Q: How can a binder cover a greasy patch of methionines and aromatic rings while satisfying the charges around its rim? That is the problem at this site on ADP-ribosylation factor-like protein 6 from Ciona intestinalis.

Target: MGHIMTRLLQKRRETVLMLGLKNSGKTTILYKLLTGKKILSVPTFGFNMEILPFNDIELDVMDVGGGEKMVPLWKHYLITAAAIVYVLDCNDWGRMNENKELIEDILSRPERKGVPLLVIVNKAENMTRPMTSGHFQEKLDLNSNTRGRKYKVQFVSAETGTGVVEAFTWLCAVLGSGH

Starting minibinder: DREERRRRQRILGALQRFRRKLRRGMARTRARIASGDGDAETREDFRSQQEFDRQLSARIAQLERELAASQ

The predicted pose of the binder on its target:
């Protein structure tokens, strides 16, 4: 009886894939979402998974490492993703073309056509160029690369927490409404 | 504590479901290669799937050890 009632009351569960190059601040964002709870593991082999409740959705967040050994494996994490969160550093202009190319590769794969994309432009509190979301949309060619896909560019400070809840609130709204 | 143990158990379940889905995909890729329908890219994808399966299995085993140690 209790098992059946628990199943009837279970939150909707969705897997979210967090990607981004090394030093984008991706893991700090996950820490802020856990509201100070300890990340349960920092695996030698390059990903963490955490369970985050958001109202009527429970997010399985996969935080995948951005080091050279892990980037070639990102494509395999896509098989479970209901949404993609791509994190980049707003000041990392030297790797912005690399970010663009990785986003293009991820979005071109047929396995996950149509899943929503959240681009987090992190470290916004230290932005050295006064850029808008439109400038990042253009730099990353998102309108072309996302064709028909819901997406958002969100400025975030993982250090202060600014923008993090807004970003994931949008993501959960899109996941809940896309049915 | 008990909250962390429950989180680990939920994470373990999610990873196990992920690995089952990965392994179904690997079986499909293997069948394409065996039938001659695969090219060099297909074979490289399979090798990459195998490497990912090893990493995912290592994470699952680590979490299983942590759960056993917390009892």
């Amino acid at each position: 009886m209790g098992h059946i009632m628990t199943r009837l009351l279970q939150k909707r569960r969705e897997t979210v894939l967090m990607l981004g190059l090394k030093n984008s601040g991706k893991t700090t964002i996950l820490y802020k979402l856990l509201t100070g709870k300890k990340i349960l593991s920092v695996p030698t082999f390059g990903f963490n998974m955490e369970i985050l409740p958001f109202n009527d959705i429970e997010l399985d967040v996969m935080d995948v490492g951005g080091g050279e050994k892990m980037v070639p494996l990102w494509k395999h994490y896509l098989i479970t993703a209901a949404a993609i969160v791509y994190v980049l550093d707003c000041n990392d202009w030297g790797r912005m073309n690399e970010n663009k190319e990785l986003i293009e590769d991820i979005l071109s794969r047929p396995e996950r056509k149509g899943v929503p994309l959240l681009v987090i432009v992190n470290k916004a509190e230290n932005m050295t160029r006064p850029m808008t979301s439109g400038h990042f949309q253009e730099k990353l060619d998102l309108n072309s690369n996302t064709r028909g896909r819901k997406y958002k560019v969100q400025f975030v400070s993982a250090e202060t927490g600014t923008g993090v809840v807004e970003a994931f609130t949008w993501l959960c709204a899109v996941l809940g409404s896309g049915h | 504590d008990r909250e962390e143990r429950r989180r680990r158990q939920r994470i373990l379940g999610a990873l196990q479901r992920f690995r089952r889905k990965l392994r179904r995909g690997m079986a499909r890729t293997r069948a394409r290669i065996a039938s001659g329908d695969g090219d060099a890219e297909t074979r490289e994808d399979f090798r990459s799937q195998q490497e990912f399966d090893r990493q995912l299995s290592a994470r699952i085993a680590q979490l299983e050890r942590e759960l056993a140690a917390s009892q």

A: The starting design lays two helices across the patch, with nonpolar side chains in the middle and salt bridges at the edges. All structures and binding outcomes here come from computation, not measurement.

Q: Each round mutates the baseline, the best binder so far. What does R7→K + F18→L do?

A: Binder R7 pairs with target E50 and hydrogen-bonds to the K38 backbone, while F18 rests on target M62, Y77, I79 and T80. Predicted affinity is about unchanged, so the baseline stays. Lysine keeps the salt bridge and leucine still reaches I79 and T80, which may suffice.

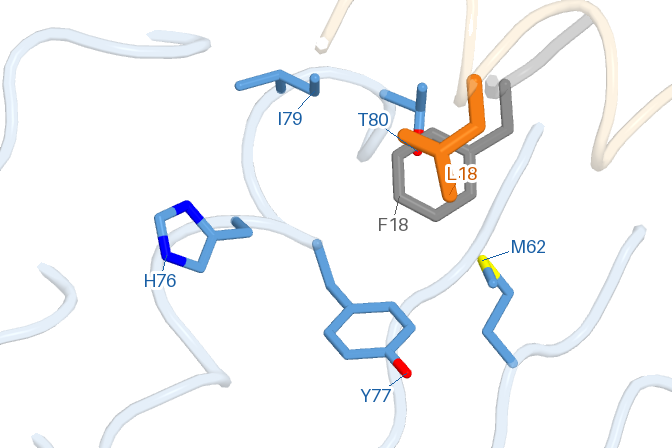
F18→L, with the old side chain gray, the new one orange, and target M62, Y77, I79 and T80 blue. Here and below, any dashes link polar atoms that lie close in one sampled model; the text follows the consensus of the predictions, so the two can differ.

Q: And R8→E + L15→N?

A: In helix 1, R8 touches target L40, and L15 covers target F47 and M49. The mutant is predicted to bind far worse. It cannot be placed reliably, so new contacts are unknown. Burying polar asparagine could be costly, as could the charge reversal.

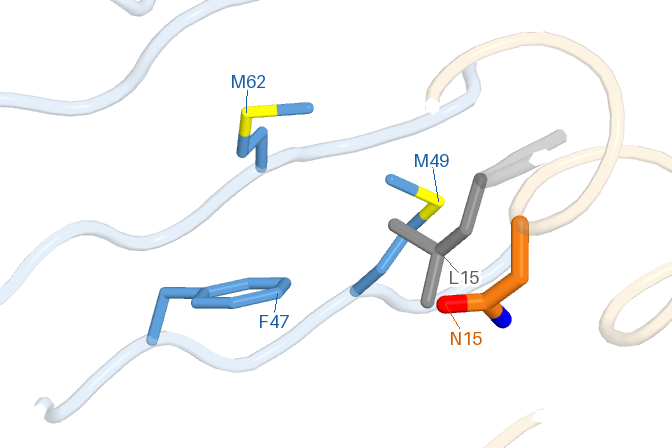
L15→N beside target F47, M49 and M62.

Q: What about L22→Y + Q55→M + L56→V?

A: L22 meets target I79, Q55 meets target F45, and L56 grazes target F47. Predicted affinity increases, making this the baseline. Y22 adds packing and a hydrogen bond with target H76, M55 reaches target F47 and L73, and V56 has no lasting contact. Either new interaction could help, but neither is isolated.

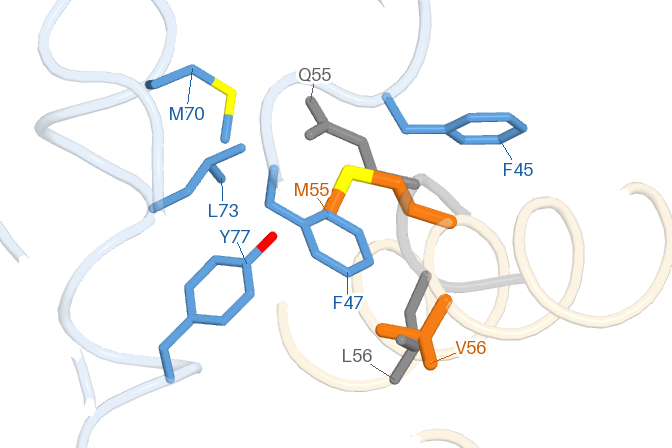
Q55→M + L56→V near target F45, F47 and L73.

Q: What happens with Y22→N?

A: The tyrosine spans target H76 and I79, and replacing it brings a predicted loss. Asparagine only brushes both, suggesting that polarity cannot substitute for the ring's reach.

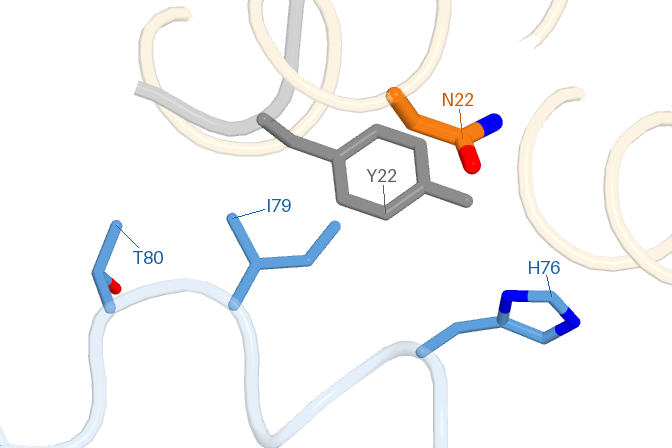
Y22→N beside target H76 and I79.

Q: And F18→V?

A: F18 now lies against target M62, Y77 and T80. Predicted binding holds level, and the baseline stands. Valine retains only T80, so the ring seems dispensable.

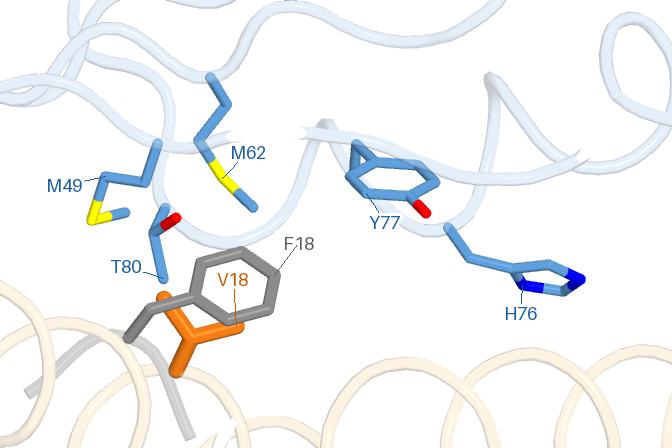
F18→V near target M62, Y77 and T80.

Q: How does R10→K + I11→M + F52→H fare?

A: R10 touches target I51 and pairs with E58, I11 covers target L40 and M49, and F52 in helix 2 meets target H76 and Y77. Predicted affinity decreases. K10 keeps only the salt bridge, M11 keeps both partners, and H52 contacts target F45, F47 and Y77, hydrogen-bonding to the last. Binder Y22 loses its hydrogen bond, so disruption around H76 may contribute.

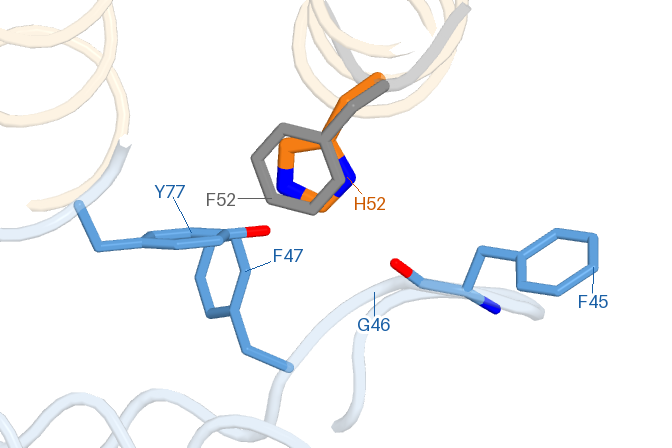
F52→H near target F45, F47 and Y77, with the old binder overlaid on the new pose.

Q: What about G25→H?

A: This helix 1 glycine has no persistent target contact. The mutant is predicted to bind better and becomes the baseline. Histidine reaches target I79, probably extending the interface; replacing flexible glycine may also steady the helix.

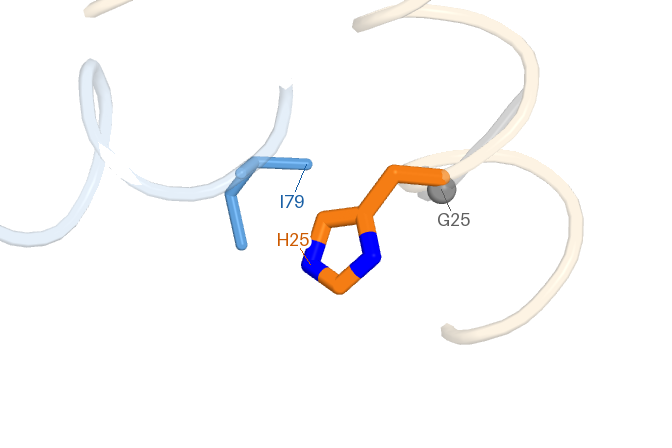
G25→H beside target I79.

Q: And R32→A + D37→R + F52→Y?

A: Binder R32 and loop residue D37 make no regular target contact, while F52 sits on target H76 and Y77. There is no clear predicted change, and nothing is kept. Tyrosine preserves both ring contacts, and the other two positions remain unengaged, which may explain the tie.

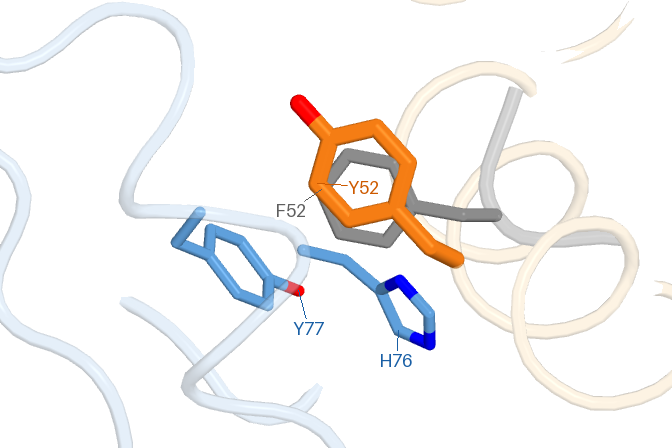
F52→Y against target H76 and Y77.

Q: What does F18→W do?

A: F18 still contacts target M62, Y77 and T80. Predicted affinity stays about the same, as does the baseline. Tryptophan keeps those partners and hydrogen-bonds to T80, so extra bulk appears tolerated but unrewarded.

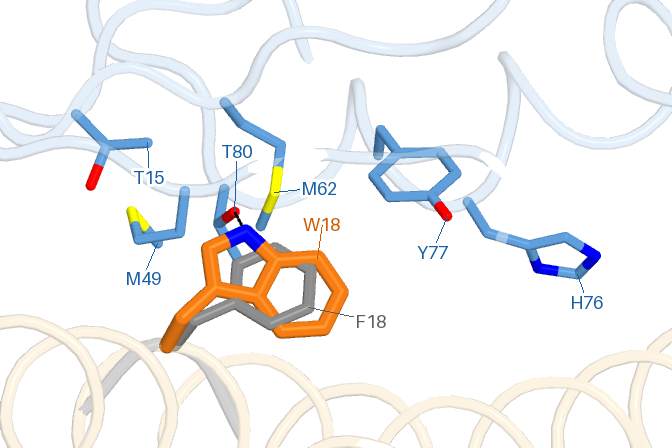
F18→W among target M62, Y77 and T80.

Q: How about A14→Y + K21→R?

A: In helix 1, A14 nestles against target M49 and D60, and K21 skims target T15 and T80. The pair gives a predicted loss. Y14 adds hydrogen bonds to T15 and T80, but binder R17 loses its salt bridge to D60, and R21 approaches target R112. Crowding or charge repulsion could outweigh the new bonds.

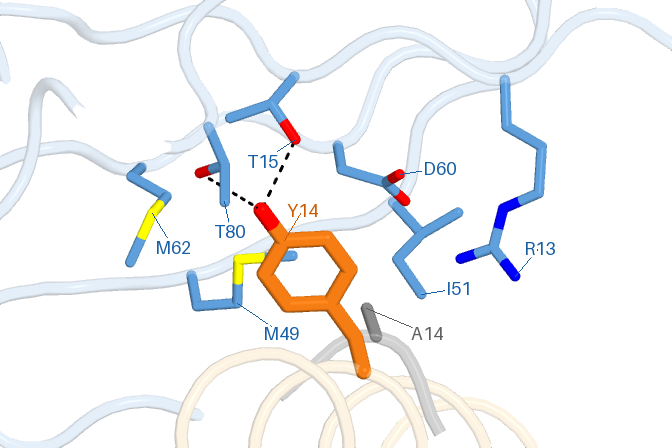
A14→Y among target T15, M49, D60 and T80.

Q: And R7→Q + A14→I?

A: R7 engages target E50, L40 and the K38 backbone; A14 faces target M49 and D60. Predicted affinity decreases sharply. Q7 retains only L40, I14 trades D60 for target I51, and binder E3 loses its bridge to target K37. Lost charge pairing is a plausible cause, though bulk at position 14 may share the blame.

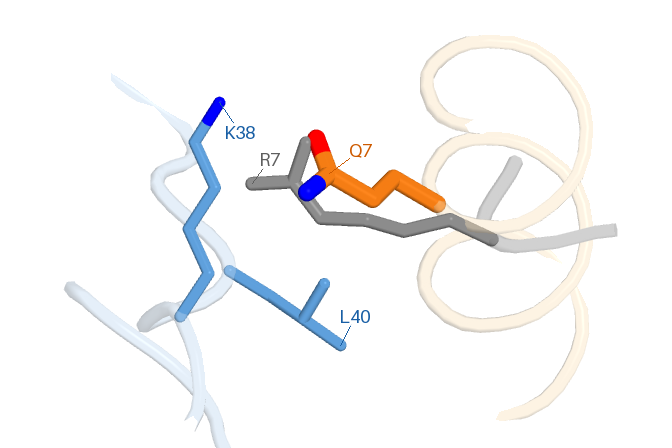
R7→Q near target K38 and L40, with the old binder overlaid on the new pose.

Q: What about R32→A alone?

A: R32 has no stable partner on the target. Predicted binding is essentially unchanged, and the mutation is left out. Alanine has no partner either, consistent with a position outside the interface.

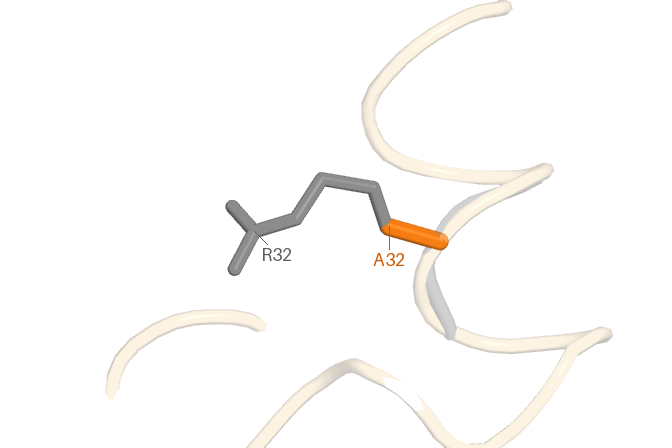
R32→A, with no target residue near enough to draw.

Q: And F52→Q?

A: The ring lies on target H76 and Y77, and the design is predicted to bind worse without it. Glutamine touches target L73 and H76 and hydrogen-bonds to Y77, but binder Y22 loses its bond to H76, as in the round with F52→H. Polar glutamine seems a poor substitute for the phenyl ring's packing.

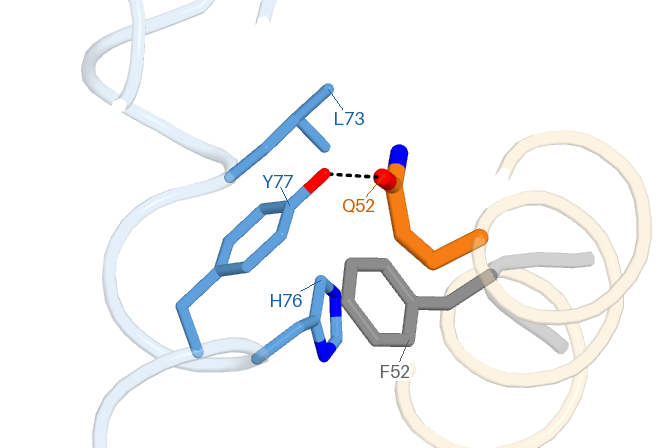
F52→Q near target L73, H76 and Y77.

Q: What does F18→V + F52→Y give?

A: F18 covers target M62, Y77 and T80, and F52 covers target H76 and Y77. The result is a predicted gain and a new baseline. V18 touches M62 and T80, while Y52 keeps both partners. Binder D45 pairs with target K75, and binder S48 gains a backbone hydrogen bond with H76. Neither mutation helps in its earlier setting, so perhaps the smaller valine lets tyrosine settle beside Y77.

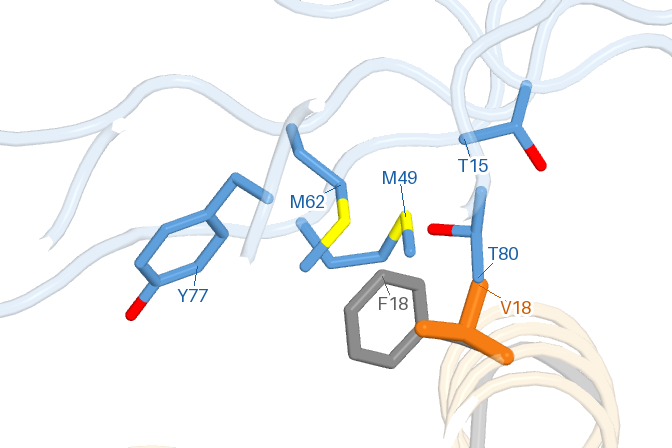
F18→V beside target M62, Y77 and T80.

Q: How does D45→W fare?

A: D45, in helix 2, forms that salt bridge with target K75. The predicted loss is large. Tryptophan lies on target H76 instead and the binder adopts a different pose, possibly through lost charge, added bulk or both.

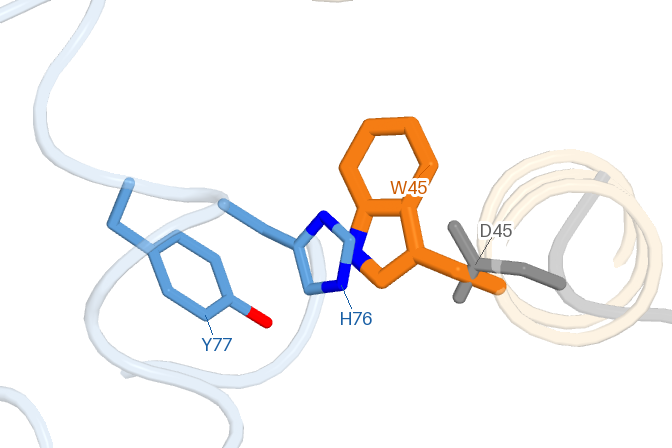
D45→W near target H76 and Y77, with the old binder overlaid on the new pose.

Q: And Y22→S + V56→L?

A: Y22 holds target H76 and I79, and V56 now touches target F47. Predicted affinity decreases. Leucine still meets F47, whereas serine loses both partners. The missing tyrosine is the likelier cause, given Y22→N.

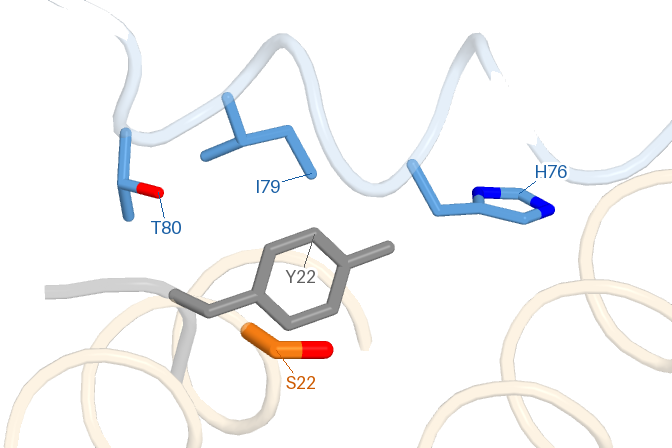
Y22→S near target H76 and I79.

Q: Which design comes out best overall?

A: The one carrying F18→V + L22→Y + G25→H + F52→Y + Q55→M + L56→V. It is predicted to bind far better than the start, with a confidently modelled interface.

Its sequence: DREERRRRQRILGALQRVRRKYRRHMARTRARIASGDGDAETREDFRSQQEYDRMVSARIAQLERELAASQ

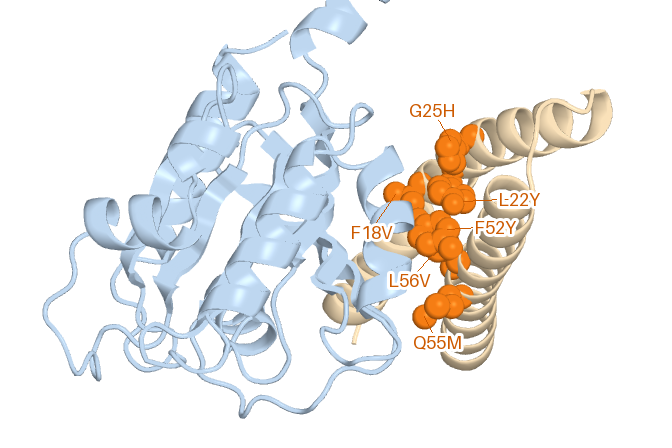
The whole final complex, with the target pale blue, the binder pale orange and mutated side chains as orange spheres.

Q: So what does this target want from a binder?

A: The predictions favor a nonpolar centre, with binder I11, L15 and V56 covering target F47, M49 and I51, and binder M55 against target G46 and M70. Around target H76, Y77 and I79 they favor rings: tyrosine at binder position 22, histidine at 25, and phenylalanine or tyrosine at 52. Position 18 accepts hydrophobic side chains of several sizes, with valine doing best alongside Y52. At the rim, binder R7, R17 and D45 complement target E50, D60 and K75, respectively.

They disfavor short polar residues at 22, glutamine at 52 and tryptophan at 45. Enlarging A14, making L15 polar and neutralizing R7 also look risky, although those mutations appear only in combinations.